Student: The target is an antibiotic biosynthesis monooxygenase from Desulfovibrio, or perhaps one domain of it. I have its sequence and the starting antibody, both numbered sequentially along each chain.
Target: MTSHVRVTAVLIALPGKSDAVKAAIETVVPHTRKEEGCIQYDPHRCTTDSNKFLFFEEWVSQDHLDAHLHQPHLLAFREKVSGLLAHAPEVLVWKPL
Starting VH and VL: VH: DVQLQESGPGLVKPSQSLSLTCSVTGYSINRYSAWSWIRQFPGNKLEWMGYIIGGGRIEFNPSLKSRFSITRDTSKNQFFLKLNSVTTEDTATYYCTRERKSHEYEFFWGQGTSVTVSS VL: DIQLTQTTSSLSASLGDRVTISCRASQDIQGSVNWYQQKPDGTVKLLIYYGSFLHSGVPSRFTASGSGRDYSLAISNLEQEDIATYFCQQDLLAPETFGGGTKLEIK

Folding the sequences together gives this model.
């Protein structure tokens, strides 16, 4: 039996690039929220570091998350933020305690 | 195969509420697809009214203000439109739709139901 | 709101022709364009999603292209069953919006 899959993704923009990263996030979110199995997909901006962004995500299953990773809108998002981030996003999968 | 069928009154008086039902077969609405209402005015203009998606999030057209609501009943496999304070400008054919984005992309429209708002 | 303009409201062509239907957005919509066919009886079906992807069961004589603000649907080898009105739609940003439609007639 598979439980819901919970994900955090942290993106850190290069200096001067955070508004471009925010704009890209705003366009990918509506498409992702319409995906089958997407329960939560919520971006945040850090209050003490305006270059840092966090996604809280919840998916029905790993198969749904796998489908998400191949969506045209996500691939377009990754290309758009290419060169705007300080390093590769930190993506972690979580289980409830 | 997934099928969607709209039902409800064909005639509504101004200032009343319009209520429509979309009955879904071949798929359970509790699987977190996007479920939408779209209407087509006389003269063929299409308007997206809004949808309900995974986690119960609702998005709707701001032009409808607070008049529009969308709900679902997973036990009946139905979802619903309510539009308050209707006017003759709400006369249209109303469609329900289901959009599934997964390993495959599927997007289906119902047959549409005609609603006239008239005294 | 993002507005979509289909400048040709009506189009007449012969069987076997190739036709192109245009859709112009008021701003860059990044390929987030869908194309729909509405038959005279009111039946609507999806033809193309996310700019150029063919929906299951749609003949390959339907193709679509475009980027930025400018998008088009092409229909090759027109058949009688292609008599319909064609709509573009953007789903990049809410509210989702539609073009005004292009009615195709076979002469």
Where does the antibody sit?

Tutor: On a patch of helix and loop running from Thr27 through Cys38, joined by Asp63, Ala67, Pro72 and His73. It is rich in charge: Arg33 and Lys34 are positive, Glu35, Glu36 and Asp63 negative. VH covers the charged stretch, while VL reaches Thr27, His31, Pro72 and Lys80. Nothing here was measured in a laboratory; the structures and the binding effects are all computational predictions. Each mutant is compared with the running best, which at first is the starting design.

Student: I only have budget for variants that improve binding. Does VH Ile53→Arg with VL Phe53→Tyr qualify? Ile53 packs against target Arg33 and Lys34, and Phe53 against Pro72.

Tutor: It doesn't; predicted binding drops a long way, and the running best stays. Arg53 still lies on Arg33 but leaves Lys34, and Tyr53 keeps Pro72. Placing arginine by arginine may cost something, but the contacts don't explain so large a drop.

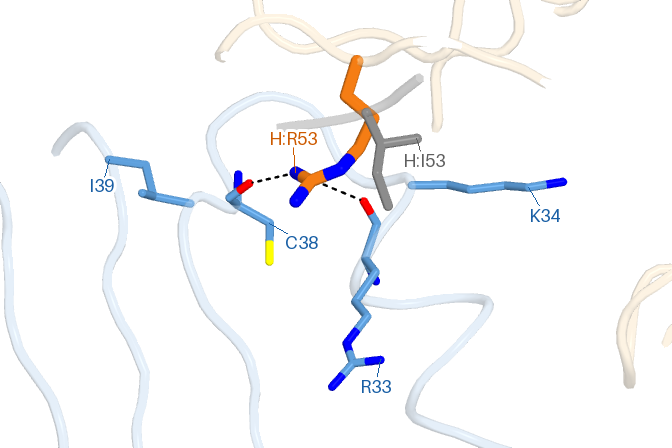
VH Ile53→Arg near target Arg33, Lys34, Cys38 and Ile39, with the old side chain gray, the new one orange and the target blue. Each close-up shows one of several predicted models, with close polar atoms joined by dashes; the discussion ignores those that don't recur across predictions.

Student: What does the triple mutant VH Tyr32→Leu, VH Tyr51→Glu and VL Tyr50→Val do to affinity? Tyr32 packs on Val60, Tyr51 on Lys34, and Tyr50 on His31, Pro72 and His73.

Tutor: It reduces it severely, by prediction, so nothing carries forward. The model cannot settle on a placement, so there are no new contacts to read. Losing three broad aromatic side chains at once is a likely reason, though no single mutation can be blamed.

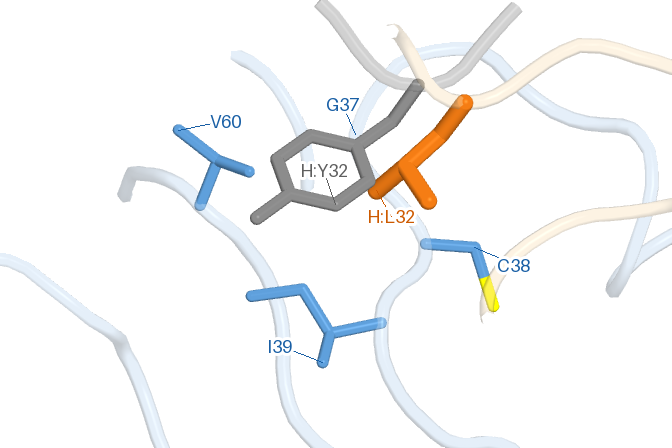
VH Tyr32→Leu near target Gly37, Cys38, Ile39 and Val60.

Student: Is VH Arg57→Phe with VH Ser102→Asn better, worse or the same as the running best? Arg57 pairs with Asp42 while sitting close to like-charged Arg33. Ser102 packs on Glu36, and its backbone hydrogen-bonds to Gln71.

Tutor: Much worse, according to the predictions, and the running best is unchanged. Again the binding pose is uncertain. Phenylalanine cannot replace arginine's charge opposite Asp42, which may contribute; the part played by Asn102 is unclear.

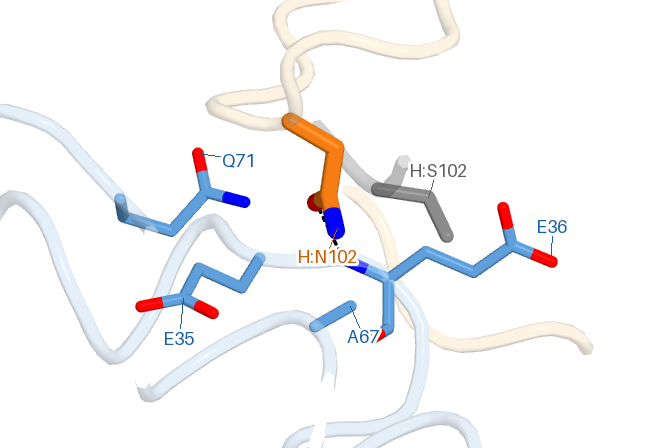
VH Ser102→Asn near target Glu35, Glu36, Ala67 and Gln71.

Student: Is the combination VH Ala34→Val, Gly54→Leu and Lys101→Ile neutral for binding? Ala34 packs on Lys34, and Gly54 only grazes Arg33, Cys38 and Ile39. Lys101 hydrogen-bonds to His31, lies on Lys34 and Glu35, and pairs backbone to backbone with Glu36.

Tutor: No, it's predicted to be beneficial, and all three mutations join the running best. Ile101 gives up the His31 bond but keeps the packing and the backbone pairing. Val34 stays on Lys34, and Leu54 just reaches Cys38. Removing a positive charge beside Lys34 probably helps, though the three were not tested separately.

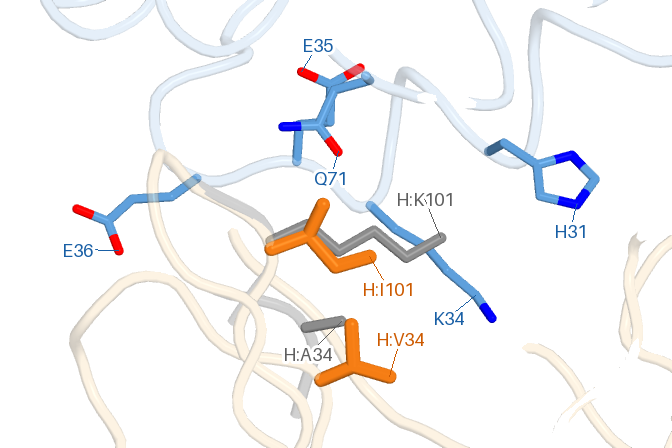
VH Lys101→Ile and Ala34→Val near target His31, Lys34, Glu35, Glu36 and Gln71.

Student: What would you expect from VH Glu99→Tyr with VL Glu96→His? Both glutamates form salt bridges with Lys34.

Tutor: Expect much weaker binding; the running best stands. Tyr99 packs on Lys34 and hydrogen-bonds to it, while His96 is only nearby. Those contacts probably don't repay the loss of two negative charges facing a lysine.

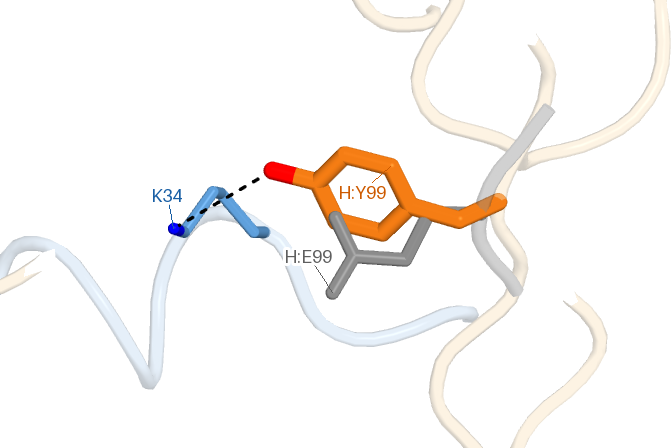
VH Glu99→Tyr beside target Lys34.

Student: Does VH Tyr32→Thr, Val34→Gln and Arg57→Gln qualify as an improvement? In the running best, Tyr32 packs on Glu36, Gly37 and Val60, Val34 on Lys34, and Arg57 sits near Arg33.

Tutor: It doesn't; predicted binding falls sharply, and none is kept. Gln57 gains packing and hydrogen bonds around Tyr41 and Asp42, and Thr32 bonds to the backbone of Gly37. But the whole pose shifts, and Ser102 and His103 lose hydrogen bonds to Gln71 and Asp63. The new polar contacts apparently don't compensate.

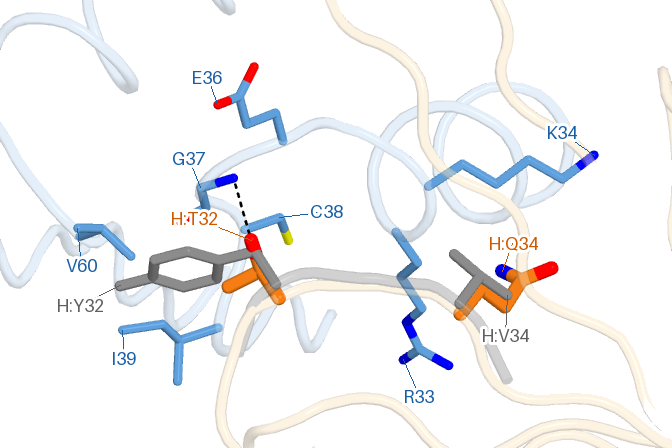
VH Tyr32→Thr and Val34→Gln near target Arg33, Lys34, Glu36, Gly37, Cys38, Ile39 and Val60, with the old binder laid onto the new pose.

Student: What does VH Tyr32→Gly with VH Ile53→Arg do to affinity? Tyr32 has that same packing, and Ile53 now merely brushes Arg33.

Tutor: It raises it, the model predicts, and both mutations carry forward. Gly32 leaves little contact, but Arg53 hydrogen-bonds to the backbone of Arg33 and Cys38. Leu54 now packs on Gly37, and Arg57 bonds to the backbone of Ile39. Arg53 did not help beside Tyr32 in the first mutant, so its value may depend on its surroundings.

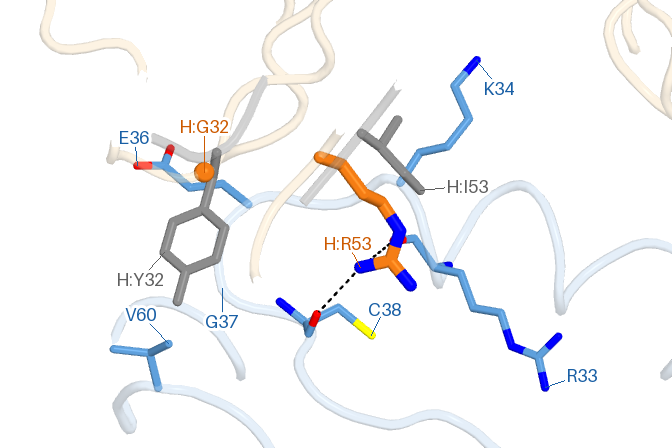
VH Tyr32→Gly and Ile53→Arg near target Arg33, Lys34, Glu36, Gly37, Cys38 and Val60.

Student: Is VH Tyr27→Val, VH Tyr51→Val and VL Gln30→Tyr better, worse or the same? Tyr27 is near Glu36, Tyr51 packs on Lys34, and Gln30 packs on Thr27 and hydrogen-bonds to Thr27 and Lys80.

Tutor: Far worse, by prediction, so the running best stays. Neither valine holds a steady contact, and Tyr30 keeps only the packing on Thr27. Lost polar bonds and lost aromatic surface are both plausible causes.

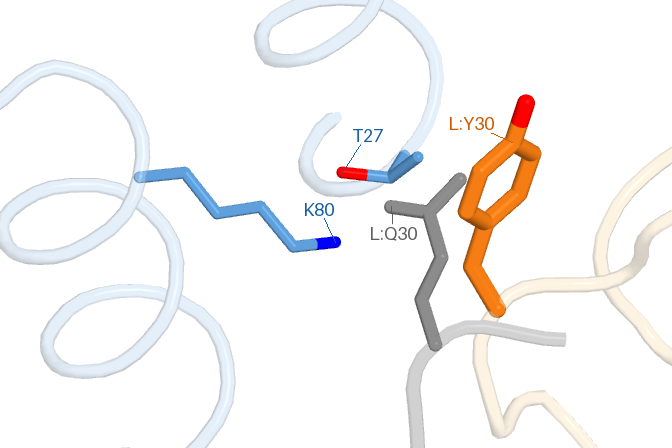
VL Gln30→Tyr near target Thr27 and Lys80.

Student: Is VH Gly32→Thr, VL Tyr50→Phe and VL Glu96→Leu a neutral change? Gly32 hardly contacts anything, Tyr50 packs on His31, Pro72, His73 and Ala76, and Glu96 bridges to Lys34.

Tutor: No, it's predicted to be detrimental, and the running best holds. Thr32 gains Glu36 and Gly37, and Phe50 keeps everything but His31. Leu96 touches nothing steadily, so the missing charge opposite Lys34 is the likeliest cost.

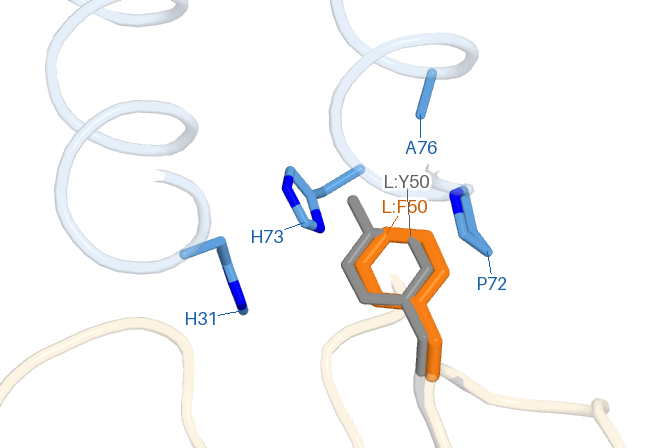
VL Tyr50→Phe near target His31, Pro72, His73 and Ala76.

Student: What would you expect from VH Val34→Ile with VL Tyr50→Leu? Val34 packs on Lys34, and Tyr50 has the contacts you just described.

Tutor: Expect far weaker binding; neither is kept. Ile34 still packs on Lys34, whereas Leu50 only skims His31 and Pro72. Losing the aromatic ring probably matters more, but the pair was not separated.

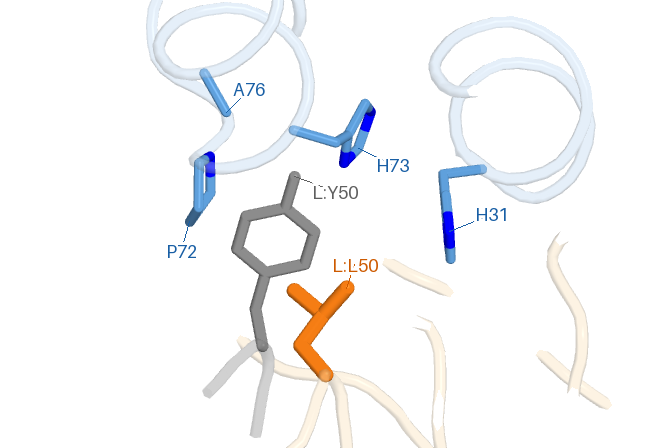
VL Tyr50→Leu near target His31, Pro72, His73 and Ala76.

Student: With money only for improvements, should I make VH Glu99→Tyr with VH Ile101→Ala? Glu99 bridges to Lys34; Ile101 packs on Lys34 and Glu35 and pairs with the Glu36 backbone.

Tutor: No; predicted binding goes down greatly, and the running best remains. Tyr99 packs on Lys34 without the salt bridge. Ala101 loses Glu35, and its backbone pairs with Lys34 instead of Glu36. Less charge pairing and a smaller greasy side chain would both be expected to hurt.

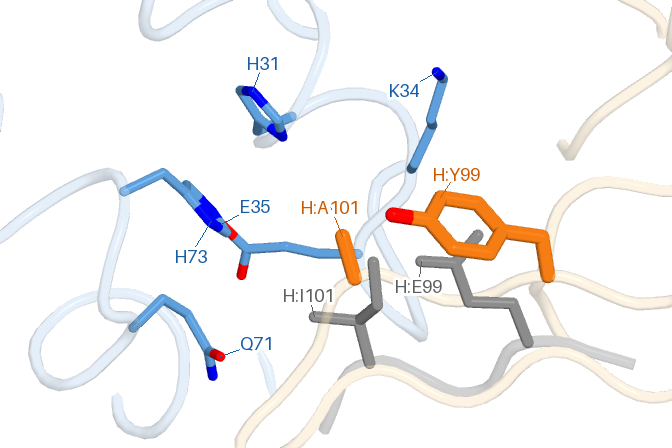
VH Ile101→Ala and Glu99→Tyr near target His31, Lys34, Glu35, Gln71 and His73.

Student: How do VH Gly32→Ile, VL Ser32→Tyr and VL Tyr50→Trp together affect affinity? Gly32 is almost free of contact, Ser32 hydrogen-bonds to His31, and Tyr50 packs as before.

Tutor: They reduce it heavily in the predictions, so none is adopted. Ile32 packs on Glu36 and Gly37, but Tyr32 of VL and Trp50 both crowd onto His31. Trp50 loses Pro72, His73 and Ala76, and VH His103 loses Asp63. Extra bulk may be the problem.

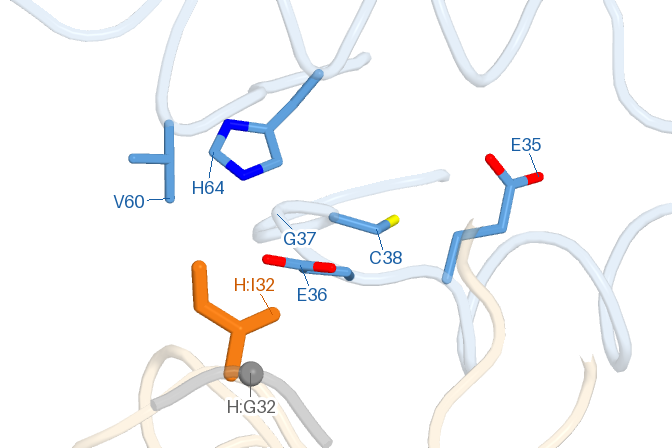
VH Gly32→Ile near target Glu35, Glu36, Gly37, Cys38, Val60 and His64.

Student: Is VH Tyr27→Trp, Gly32→Lys and Tyr51→Lys better, worse or the same as the running best? Tyr27 and Gly32 touch little; Tyr51 packs on Lys34.

Tutor: Much worse, the model predicts, and the running best stays. No trustworthy pose emerges. Lys51 would put a positive charge where Lys34 already sits, a plausible source of repulsion.

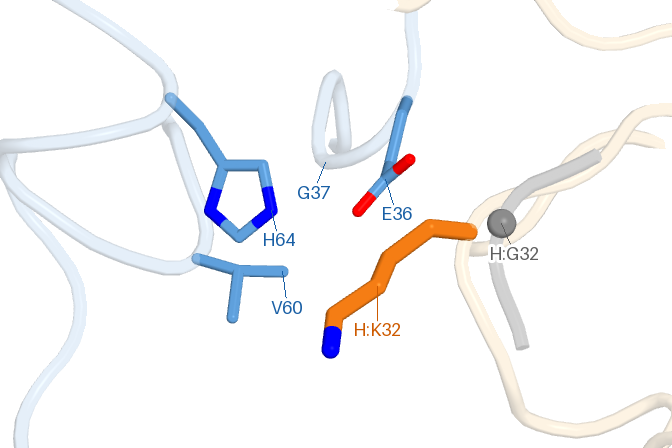
VH Gly32→Lys near target Glu36, Gly37, Val60 and His64.

Student: Is VH Arg100→Phe with VL Tyr50→Ile neutral? Arg100 bridges to Glu36, and Tyr50 packs across its usual four residues.

Tutor: No, it's strongly detrimental by prediction, and is set aside. Phe100 merely approaches Lys34 and Glu36, Ile50 keeps only His31, and the pose shifts. Losing a charge pair and an aromatic ring together is a reasonable explanation.

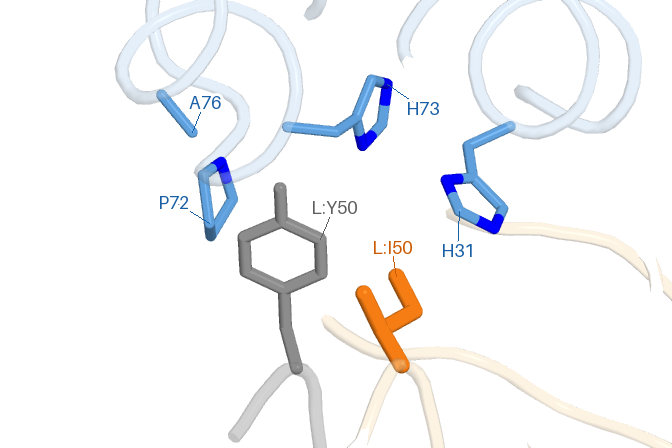
VL Tyr50→Ile near target His31, Pro72, His73 and Ala76.

Student: What would you expect from VH Tyr51→Gln, VH Glu99→Phe and VL Tyr50→Leu? Tyr51 packs on Lys34, Glu99 bridges to it, and Tyr50 is unchanged.

Tutor: Expect much weaker binding; the running best survives. Gln51 finds no steady partner, Phe99 packs on Lys34 without a charge, and Leu50 holds only His31. Lys34 probably misses its negative partner.

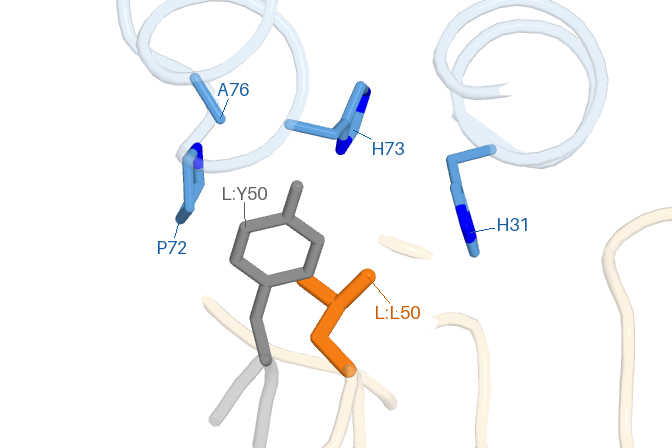
VL Tyr50→Leu near target His31, Pro72, His73 and Ala76.

Student: Does VH Tyr51→Asn with VL Leu92→Asn improve binding? Tyr51 packs on Lys34, and Leu92 on Thr27.

Tutor: It doesn't; predicted binding is worse, and neither is kept. Asn92 still packs on Thr27, but Asn51 has no steady contact. The small polar side chain probably cannot cover Lys34 as tyrosine does.

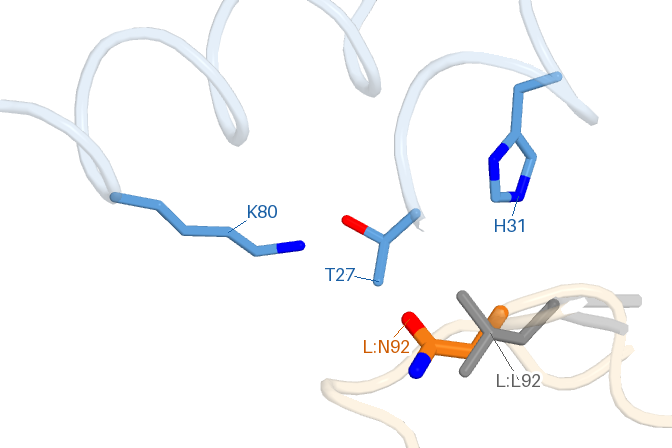
VL Leu92→Asn near target Thr27, His31 and Lys80.

Student: What do VH Arg53→Gly, VL Ser32→Asn and VL Tyr50→Ser do to affinity? Arg53 bonds to the backbone of Arg33 and Cys38, Ser32 to His31, and Tyr50 packs as before.

Tutor: They lower it drastically, by prediction, so the running best stays. Gly53 and Ser50 make no steady contact, Asn32 is only near His31, and the pose shifts. Too little side chain remains to hold these spots, it seems.

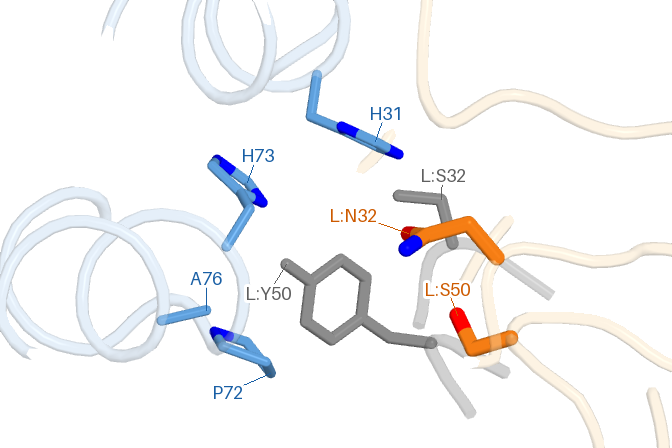
VL Tyr50→Ser and Ser32→Asn near target His31, Pro72, His73 and Ala76.

Student: Is VH Gly55→Arg with VL Phe53→Tyr better, worse or the same? Gly55 has no steady contact, and Phe53 packs on Pro72.

Tutor: Better, the model predicts, and both mutations carry forward. Arg55 packs on Ile39, Tyr53 stays on Pro72, and VH Tyr27 hydrogen-bonds to Glu36. The added reach of Arg55 may help, but the two were not tested apart.

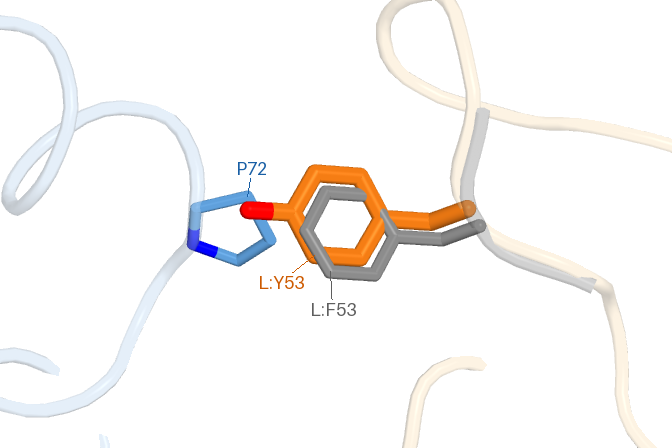
VL Phe53→Tyr beside target Pro72.

Student: So which design ends up on top?

Tutor: This last one, predicted to bind far better than the start, with a confidently modelled interface.
Final VH and VL: VH: DVQLQESGPGLVKPSQSLSLTCSVTGYSINRGSVWSWIRQFPGNKLEWMGYIRLRGRIEFNPSLKSRFSITRDTSKNQFFLKLNSVTTEDTATYYCTRERISHEYEFFWGQGTSVTVSS VL: DIQLTQTTSSLSASLGDRVTISCRASQDIQGSVNWYQQKPDGTVKLLIYYGSYLHSGVPSRFTASGSGRDYSLAISNLEQEDIATYFCQQDLLAPETFGGGTKLEIK

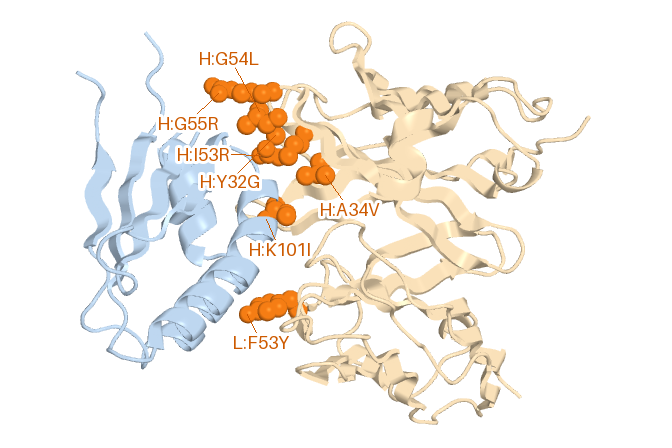
The whole final complex, with the target pale blue, the binder pale orange and the side chains that differ from the start as orange spheres.

Student: What does this target want from a binder?

Tutor: The predictions favor negative charge around Lys34, from VH Glu99 and VL Glu96; every mutant replacing either one fares worse. They favor VH Arg100 opposite Glu36, and tyrosine at VH 51 and VL 50, where no substitute appears in a winning mutant. At VH 101, isoleucine is favored over lysine or alanine. VH 53 suits arginine once position 32 is glycine, and larger residues put back at 32 never accompany a gain. Small polar Ser32 and Gln30 of VL also look worth keeping. Avoid stripping charge from the Lys34 and Glu36 pairings, or trimming the aromatic cover over Pro72 and His73. Hold these lessons loosely, because every mutant combined mutations. VH Ile53→Arg and VL Phe53→Tyr failed together at first, yet both are in the final design.